# Design review of a nanobody against a Nocardia DUF2945 protein

The target is a DUF2945 domain-containing protein from Nocardia.

Target sequence, possibly a single domain of the protein: MFDKLAVGDSVAWWADSHGRGVEAHDPKAVLRSGRVVSVHHHPTEPNRVVACLVECRAPAAGVYIATIRPDQGHQPTVLTRADDH

Starting nanobody, numbered sequentially along the chain: QVQLQESGGGLVQPGGSLRLSCAASGLTSSDYVMSWYRQAPGKERELVATTFSRSDNTQYADSVKGRFTISRDNAKNTVSLQMNSLKPEDTAVYYCNLYSFRDGEQDQYWGQGTQVTVSS

In silico complex, binder last:
Amino acid sequence: MFDKLAVGDSVAWWADSHGRGVEAHDPKAVLRSGRVVSVHHHPTEPNRVVACLVECRAPAAGVYIATIRPDQGHQPTVLTRADDH
Amino acid sequence: QVQLQESGGGLVQPGGSLRLSCAASGLTSSDYVMSWYRQAPGKERELVATTFSRSDNTQYADSVKGRFTISRDNAKNTVSLQMNSLKPEDTAVYYCNLYSFRDGEQDQYWGQGTQVTVSS
Repeated sequence: MFDKLAVGDSVAWWADSHGRGVEAHDPKAVLRSGRVVSVHHHPTEPNRVVACLVECRAPAAGVYIATIRPDQGHQPTVLTRADDH
Repeated sequence: QVQLQESGGGLVQPGGSLRLSCAASGLTSSDYVMSWYRQAPGKERELVATTFSRSDNTQYADSVKGRFTISRDNAKNTVSLQMNSLKPEDTAVYYCNLYSFRDGEQDQYWGQGTQVTVSS
């Protein structure tokens, strides 16, 4: 899942108010979304993604960067691939 | 302005079936997530099922897995919920929800709800 993310992809994921990844049916789940701006790999396992930085927009906060990580339980879904312009 | 129109609710006996529909109008993006939520009296609103406009990814609450099926028609921006083997605990107002995504912005819309009552 994370290993298929590329810069420029639009993604969505479910998180609680503390930013931890949760299942969509969790009562505290809120859908987050944004565009991948960087993909970070494990230093000794080059095919293993450990984090992605995602540019997000919110009405009150404006533009901000969120970090999504497999070890935080995030399960991102690609909305639109970067090359689908 | 996106508008959601639900239909298909009603009264049904236990073990019966209903099919809910939600049509979205006014969408300006092809990237969206449509979901069904429900709220029973005195309880918090809960997710029932969700589907993405550009993915075969679907998600269900554990309490409805195997009984409910979400499906979409992207040409009509319509999502449906087939509800089989209905139980009294499925009694609730069912709401259509849509998240639309454009240029990193996310907007959320709710329908007005449709009542489902499962009673002998």

All structures and outcomes here are computed predictions, and none has been tested experimentally.

Mutant 1. S55N replaces Ser55 in the binder's CDR2 with a larger polar residue. The parent, at this point the starting design, has no reliable placement on the target, so the serine's contacts are unknown. In the presence of S55N, predicted binding appears diminished. The mutant cannot be placed reliably either, which leaves the loss unexplained.

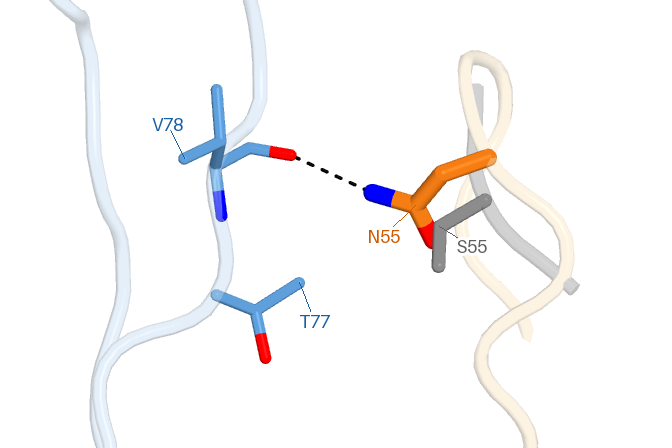
S55N near target Thr77 and Val78, with the old side chain in gray, the new one in orange and target residues in blue. These views use one predicted model apiece and draw its polar contacts as dashes; a bond that most other predictions lack is treated as absent in the text.

Mutant 2. R54M removes the positive charge of CDR2 Arg54, which likewise has no assignable partners in the parent. The calculations indicate that R54M disfavors complex formation. The binding geometry remains uncertain, so the result cannot be traced to a particular interaction, and the arginine stays.

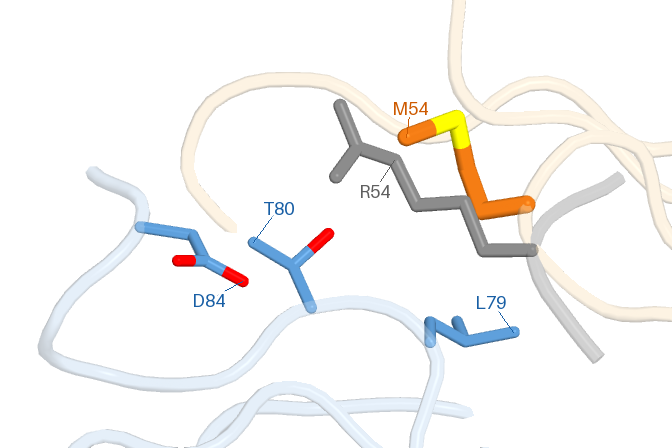
R54M with target Leu79, Thr80 and Asp84.

Mutant 3. Q106F puts an aromatic ring in place of CDR3 Gln106, whose contacts are undefined in this parent. Evaluating Q106F suggests poorer predicted binding. No dependable arrangement of the complex emerges. Phenylalanine lacks the hydrogen-bonding groups of glutamine, but there is no structural basis here for saying that this is the cause.

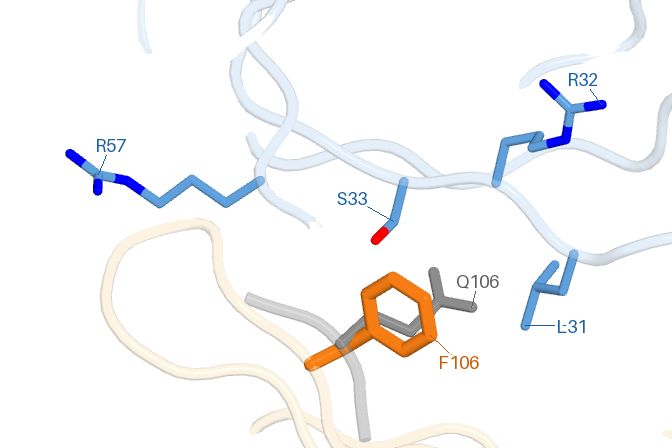
Q106F with target Leu31, Arg32, Ser33 and Arg57.

Mutant 4. D56G removes the side chain of CDR2 Asp56, another residue without established contacts. With D56G, the modelled complex seems more loosely bound. The nanobody still has no settled position. Glycine may make the loop more flexible, though that is only a general expectation, and the starting design remains the parent.

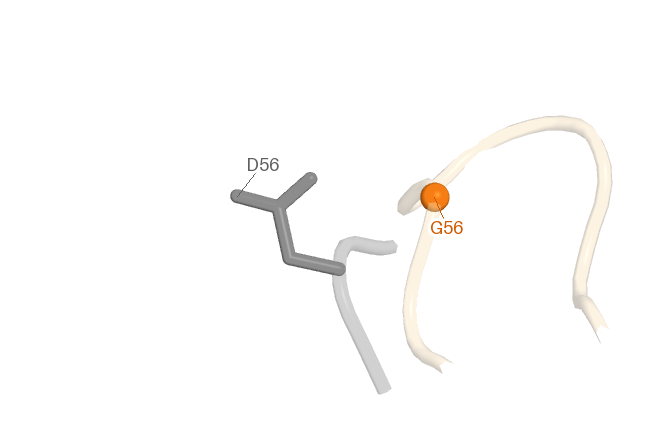
D56G in the binder's CDR2, with no target residue close enough to be drawn.

Mutant 5. Y99N exchanges the large ring of CDR3 Tyr99, whose partners are unknown, for a small amide. Judged against the parent, the predicted effect on binding is an improvement. The nanobody now takes up a defined position, with Asn99 resting against target Leu31. The smaller side chain may let the two surfaces meet where tyrosine keeps them apart. Y99N is carried forward.

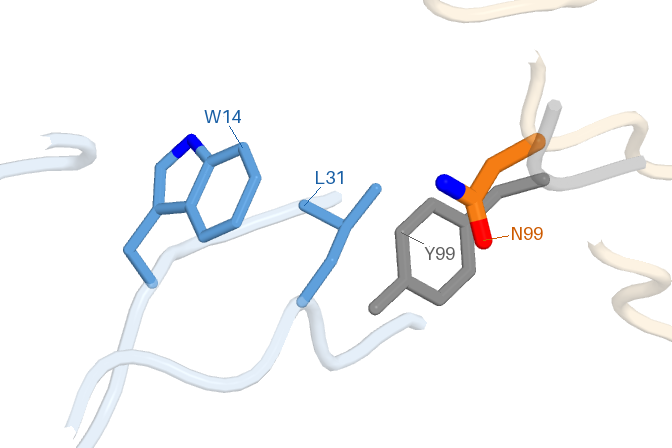
Y99N with target Trp14 and Leu31.

Mutant 6. F52I changes CDR2 Phe52, which lies against target Thr77 and Leu79 in the new parent. In the presence of F52I, modelled binding appears weaker, and the nanobody can no longer be placed with confidence. Isoleucine is also hydrophobic, so the likely deficit is one of shape: a short, branched side chain may not cover this strand as a flat ring does.

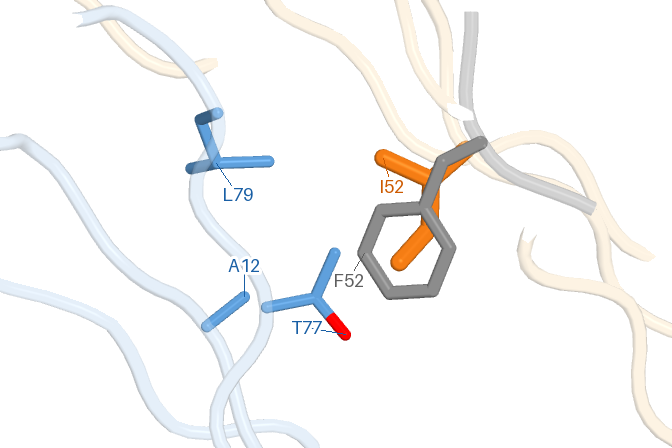
F52I with target Ala12, Thr77 and Leu79.

Mutant 7. Q106R replaces binder Gln106, which now hydrogen-bonds to target Ser33 and to the backbone of target Leu31. The calculations indicate that Q106R is roughly neutral toward complex formation. Arg106 only grazes those two residues, and the contacts do not explain why losing the hydrogen bonds costs so little. The parent keeps its glutamine.

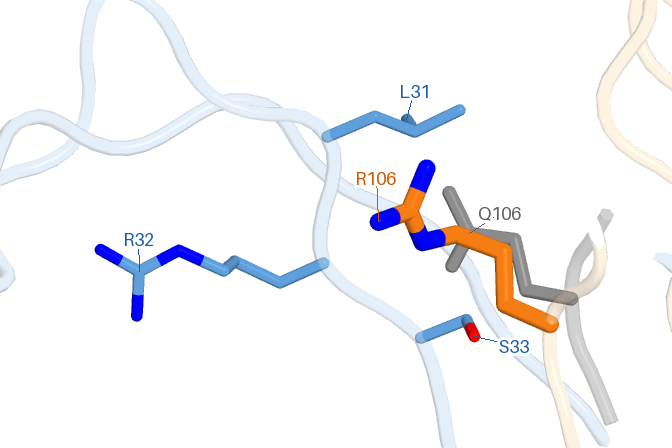
Q106R with target Leu31, Arg32 and Ser33.

Mutant 8. V33L lengthens CDR1 Val33, which sits against target Leu31. Assessment of V33L suggests poorer predicted binding. The complex loses its well-defined arrangement, so no contacts can be assigned to the new leucine. The space beside target Leu31 may suit the compact valine better, and the substitution is dropped.

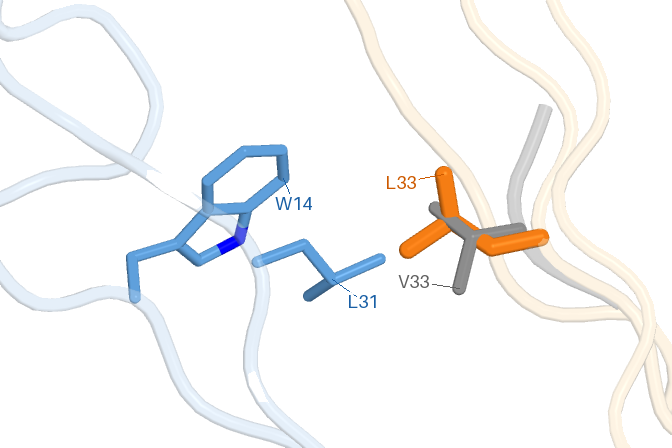
V33L with target Trp14 and Leu31.

Mutant 9. D31V places a small hydrophobic residue at CDR1 Asp31, which forms a hydrogen bond with target Thr80. With D31V, the modelled complex seems far more tightly bound. Binder Val31 gives up that bond and nestles against target Leu79 and Thr80. A carboxylate is costly to shield from water beside a leucine, whereas valine can bury nonpolar surface there, which probably explains the gain. The parent becomes D31V/Y99N.

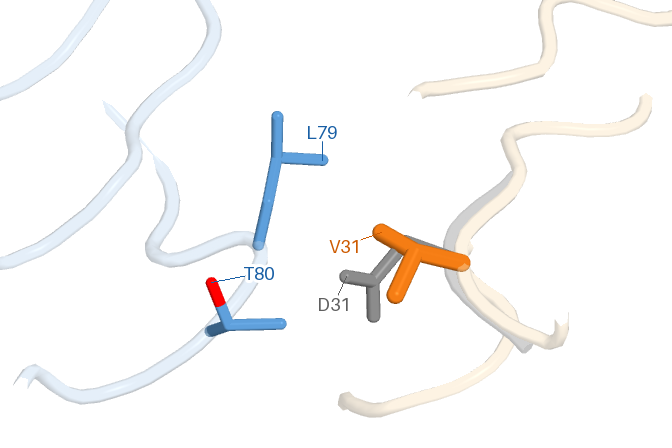
D31V with target Leu79 and Thr80.

Mutant 10. Q106I makes binder Gln106 nonpolar, removing the amide that bonds to target Ser33 and the target Leu31 backbone. Relative to the parent, the effect is a reduction in predicted binding. Ile106 lies along target Leu31, Arg32 and Ser33. Binder Phe101 gains contact with target Ala12 and Leu31, while binder Val33 loses its contact with Leu31. The new packing apparently does not make up for the lost hydrogen bonds and the rearrangement together.

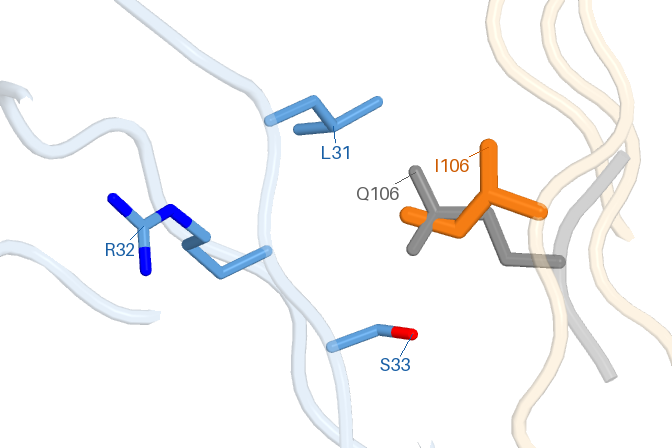
Q106I with target Leu31, Arg32 and Ser33.

Mutant 11. V33L is now made in the D31V/Y99N parent, where binder Val33 still rests on target Leu31. In its presence, computed binding appears diminished. This time the complex is defined, and the new leucine only brushes target Trp14 and Leu31. A larger side chain thus yields poorer packing, which suggests that the shape of valine matters in both backgrounds. Val33 is retained.

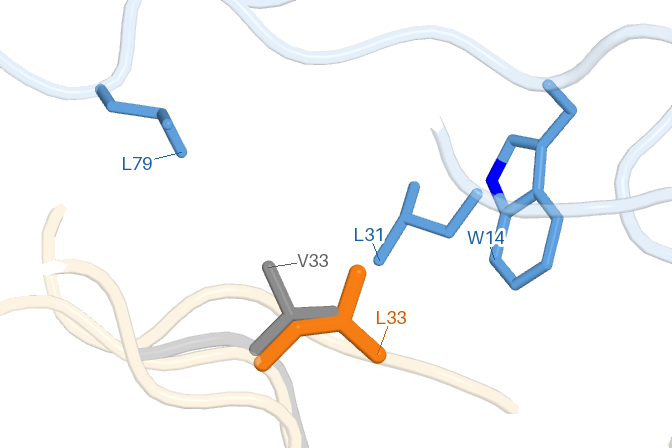
V33L with target Trp14, Leu31 and Leu79.

Mutant 12. V31W puts an indole in place of binder Val31, which contacts target Leu79 and Thr80. The calculations indicate that V31W strongly disfavors complex formation. No reliable placement survives. Since valine outperforms both aspartate and tryptophan, this site seems to favor nonpolar character only within a size limit.

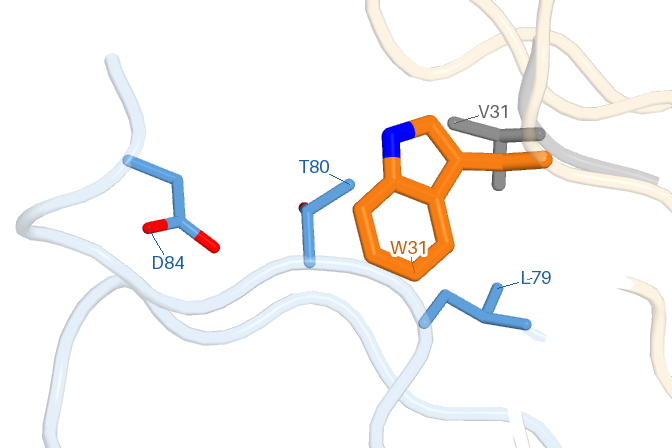
V31W with target Leu79, Thr80 and Asp84.

Mutant 13. R54F replaces binder Arg54, which makes only glancing contact with target Leu79 and Thr80. Evaluating R54F suggests much poorer predicted binding, and the nanobody's position becomes uncertain. The arginine's sparse contacts do not account for so large a loss. Methionine also fares worse here, so the charge or polarity of Arg54 may matter, perhaps because the acidic target Asp84 is nearby. The parent is unchanged.

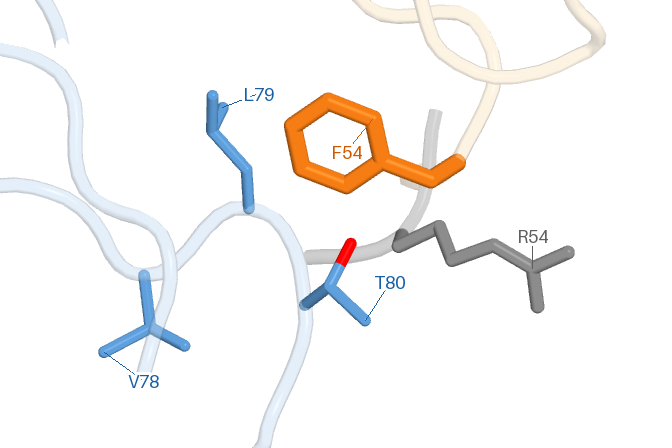
R54F with target Val78, Leu79 and Thr80.

Mutant 14. F52Y adds a hydroxyl to binder Phe52, whose ring touches target Trp14, Thr77 and Leu79 in this parent. With F52Y, the predicted complex seems more tightly bound. Tyr52 stays against Thr77 and hydrogen-bonds to Trp14, although it no longer leans on Leu79. Elsewhere, CDR3 Glu105 gains packing and a salt bridge with target Arg57. The benefit may come from adding a polar bond while keeping the ring, from the new ion pair, or from both. F52Y joins the parent.

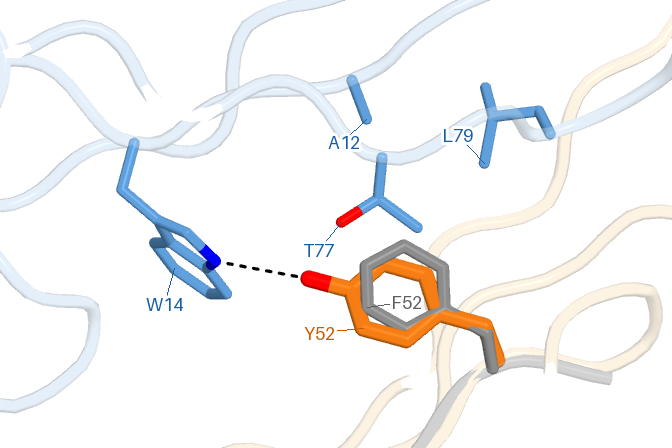
F52Y with target Ala12, Trp14, Thr77 and Leu79.

Mutant 15. Y52Q swaps binder Tyr52, bonded to target Trp14 and resting on Thr77, for a flexible amide. Compared with the parent, the computed effect on binding is a reduction. Gln52 hydrogen-bonds to target Thr77 and the Val78 backbone, and binder Thr50 gains contact with Trp14. However, binder Asn57 loses its hydrogen bond to Thr77, and binder Glu105 loses its packing against target Arg57. Together with F52I, this suggests that neither polar bonds nor aliphatic bulk can stand in for the ring. Tyr52 stays.

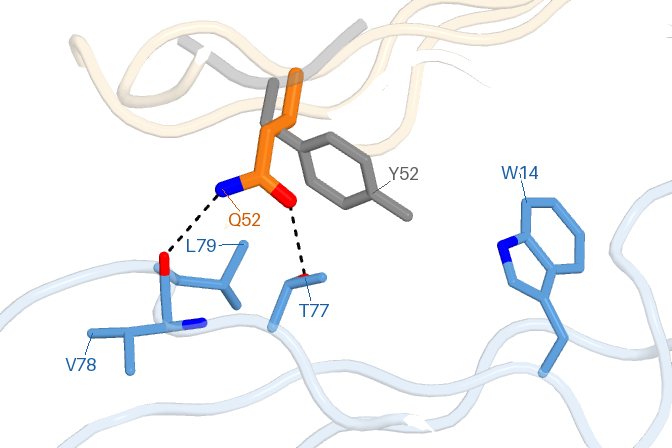
Y52Q with target Trp14, Thr77, Val78 and Leu79.

Mutant 16. V31P introduces proline at binder Val31, which now lies against target Leu79. The calculations indicate that V31P makes little difference to complex formation. Pro31 keeps the Leu79 contact, and binder Ala61 gains one with target His25, while binder Arg54 loses the salt bridge it makes with target Asp84 in the parent. Proline probably supplies a compact nonpolar surface much like valine's, and the other shifts may offset each other. The parent keeps valine.

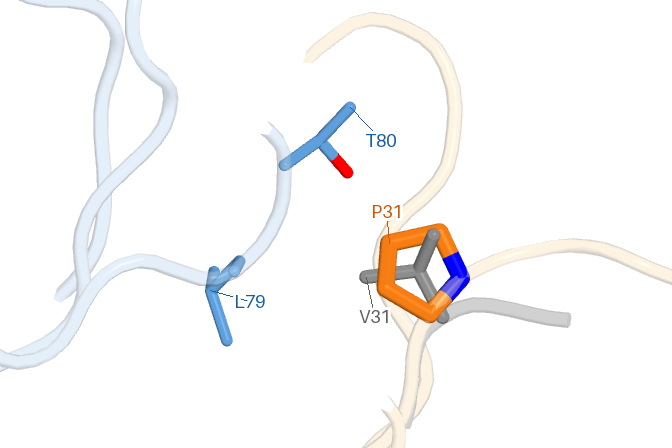
V31P with target Leu79 and Thr80.

Mutant 17. Q59L replaces CDR2 Gln59, which sits against Ala24 in a target loop. Assessment of Q59L suggests far poorer predicted binding. Leu59 only skims target Trp14 and Ala24. Two binder framework interactions also disappear: the packing of Leu47 against Trp14 and the backbone hydrogen bond between Tyr60 and target His25. Glutamine may help seat this whole side of the nanobody in a way that the branched leucine cannot, and Q59L is not adopted.

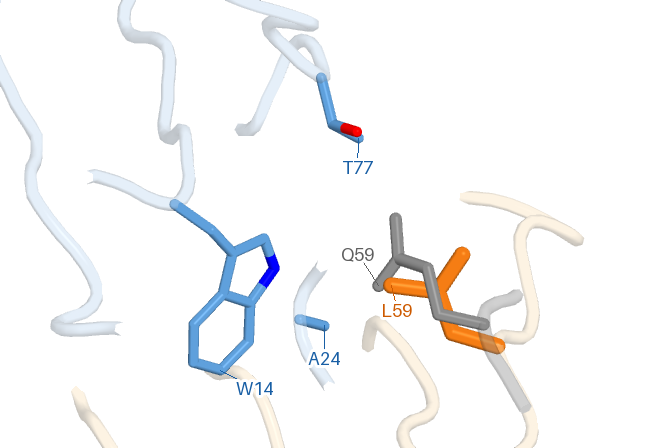
Q59L with target Trp14, Ala24 and Thr77.

The best design overall is D31V/F52Y/Y99N. It is predicted to bind far better than the starting nanobody, and its interface is modelled with confidence.

Final sequence: QVQLQESGGGLVQPGGSLRLSCAASGLTSSVYVMSWYRQAPGKERELVATTYSRSDNTQYADSVKGRFTISRDNAKNTVSLQMNSLKPEDTAVYYCNLNSFRDGEQDQYWGQGTQVTVSS

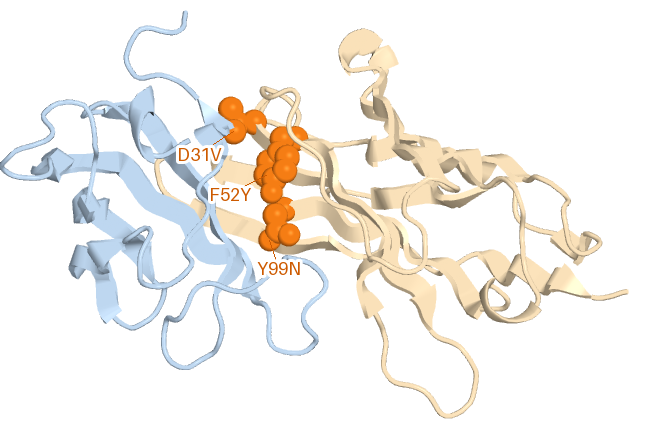
The whole final complex, with the target in pale blue, the binder in pale orange and the D31V/F52Y/Y99N side chains as orange spheres.

The predictions favor a binder that covers the target's strand residues Trp14, Leu31, Thr77 and Leu79 with side chains of closely matched size. Binder position 31 does best with a compact nonpolar residue against target Leu79, with valine and proline about equal. Position 52 favors an aromatic ring on target Thr77, especially tyrosine, which also bonds to target Trp14. Around target Leu31, the smaller option is preferred at both binder positions: valine over leucine at 33, and asparagine over tyrosine at 99.

Around this patch, the predictions favor keeping polar residues. Binder Gln59 meets the target loop at Ala24 and appears to support the framework contacts of Leu47 and Tyr60. Binder Arg54 pairs with target Asp84, although V31P loses that bridge at no evident net cost. Binder Gln106 bonds to target Leu31 and Ser33, and arginine is tolerated in its place. The modelled interface also includes binder Asn57 on target Thr77, binder Phe101 on target Ser33 and Leu79, and binder Glu105 with target Arg57, but no substitution tests these directly.

The changes to avoid, as far as the predictions go, are hydrophobic replacements at binder positions 54, 59 and 106, aspartate or tryptophan at 31, extra length at 33, and loss of the ring at 52. S55N and D56G are also disfavored, though they are examined only in the starting design, whose placement on the target is uncertain.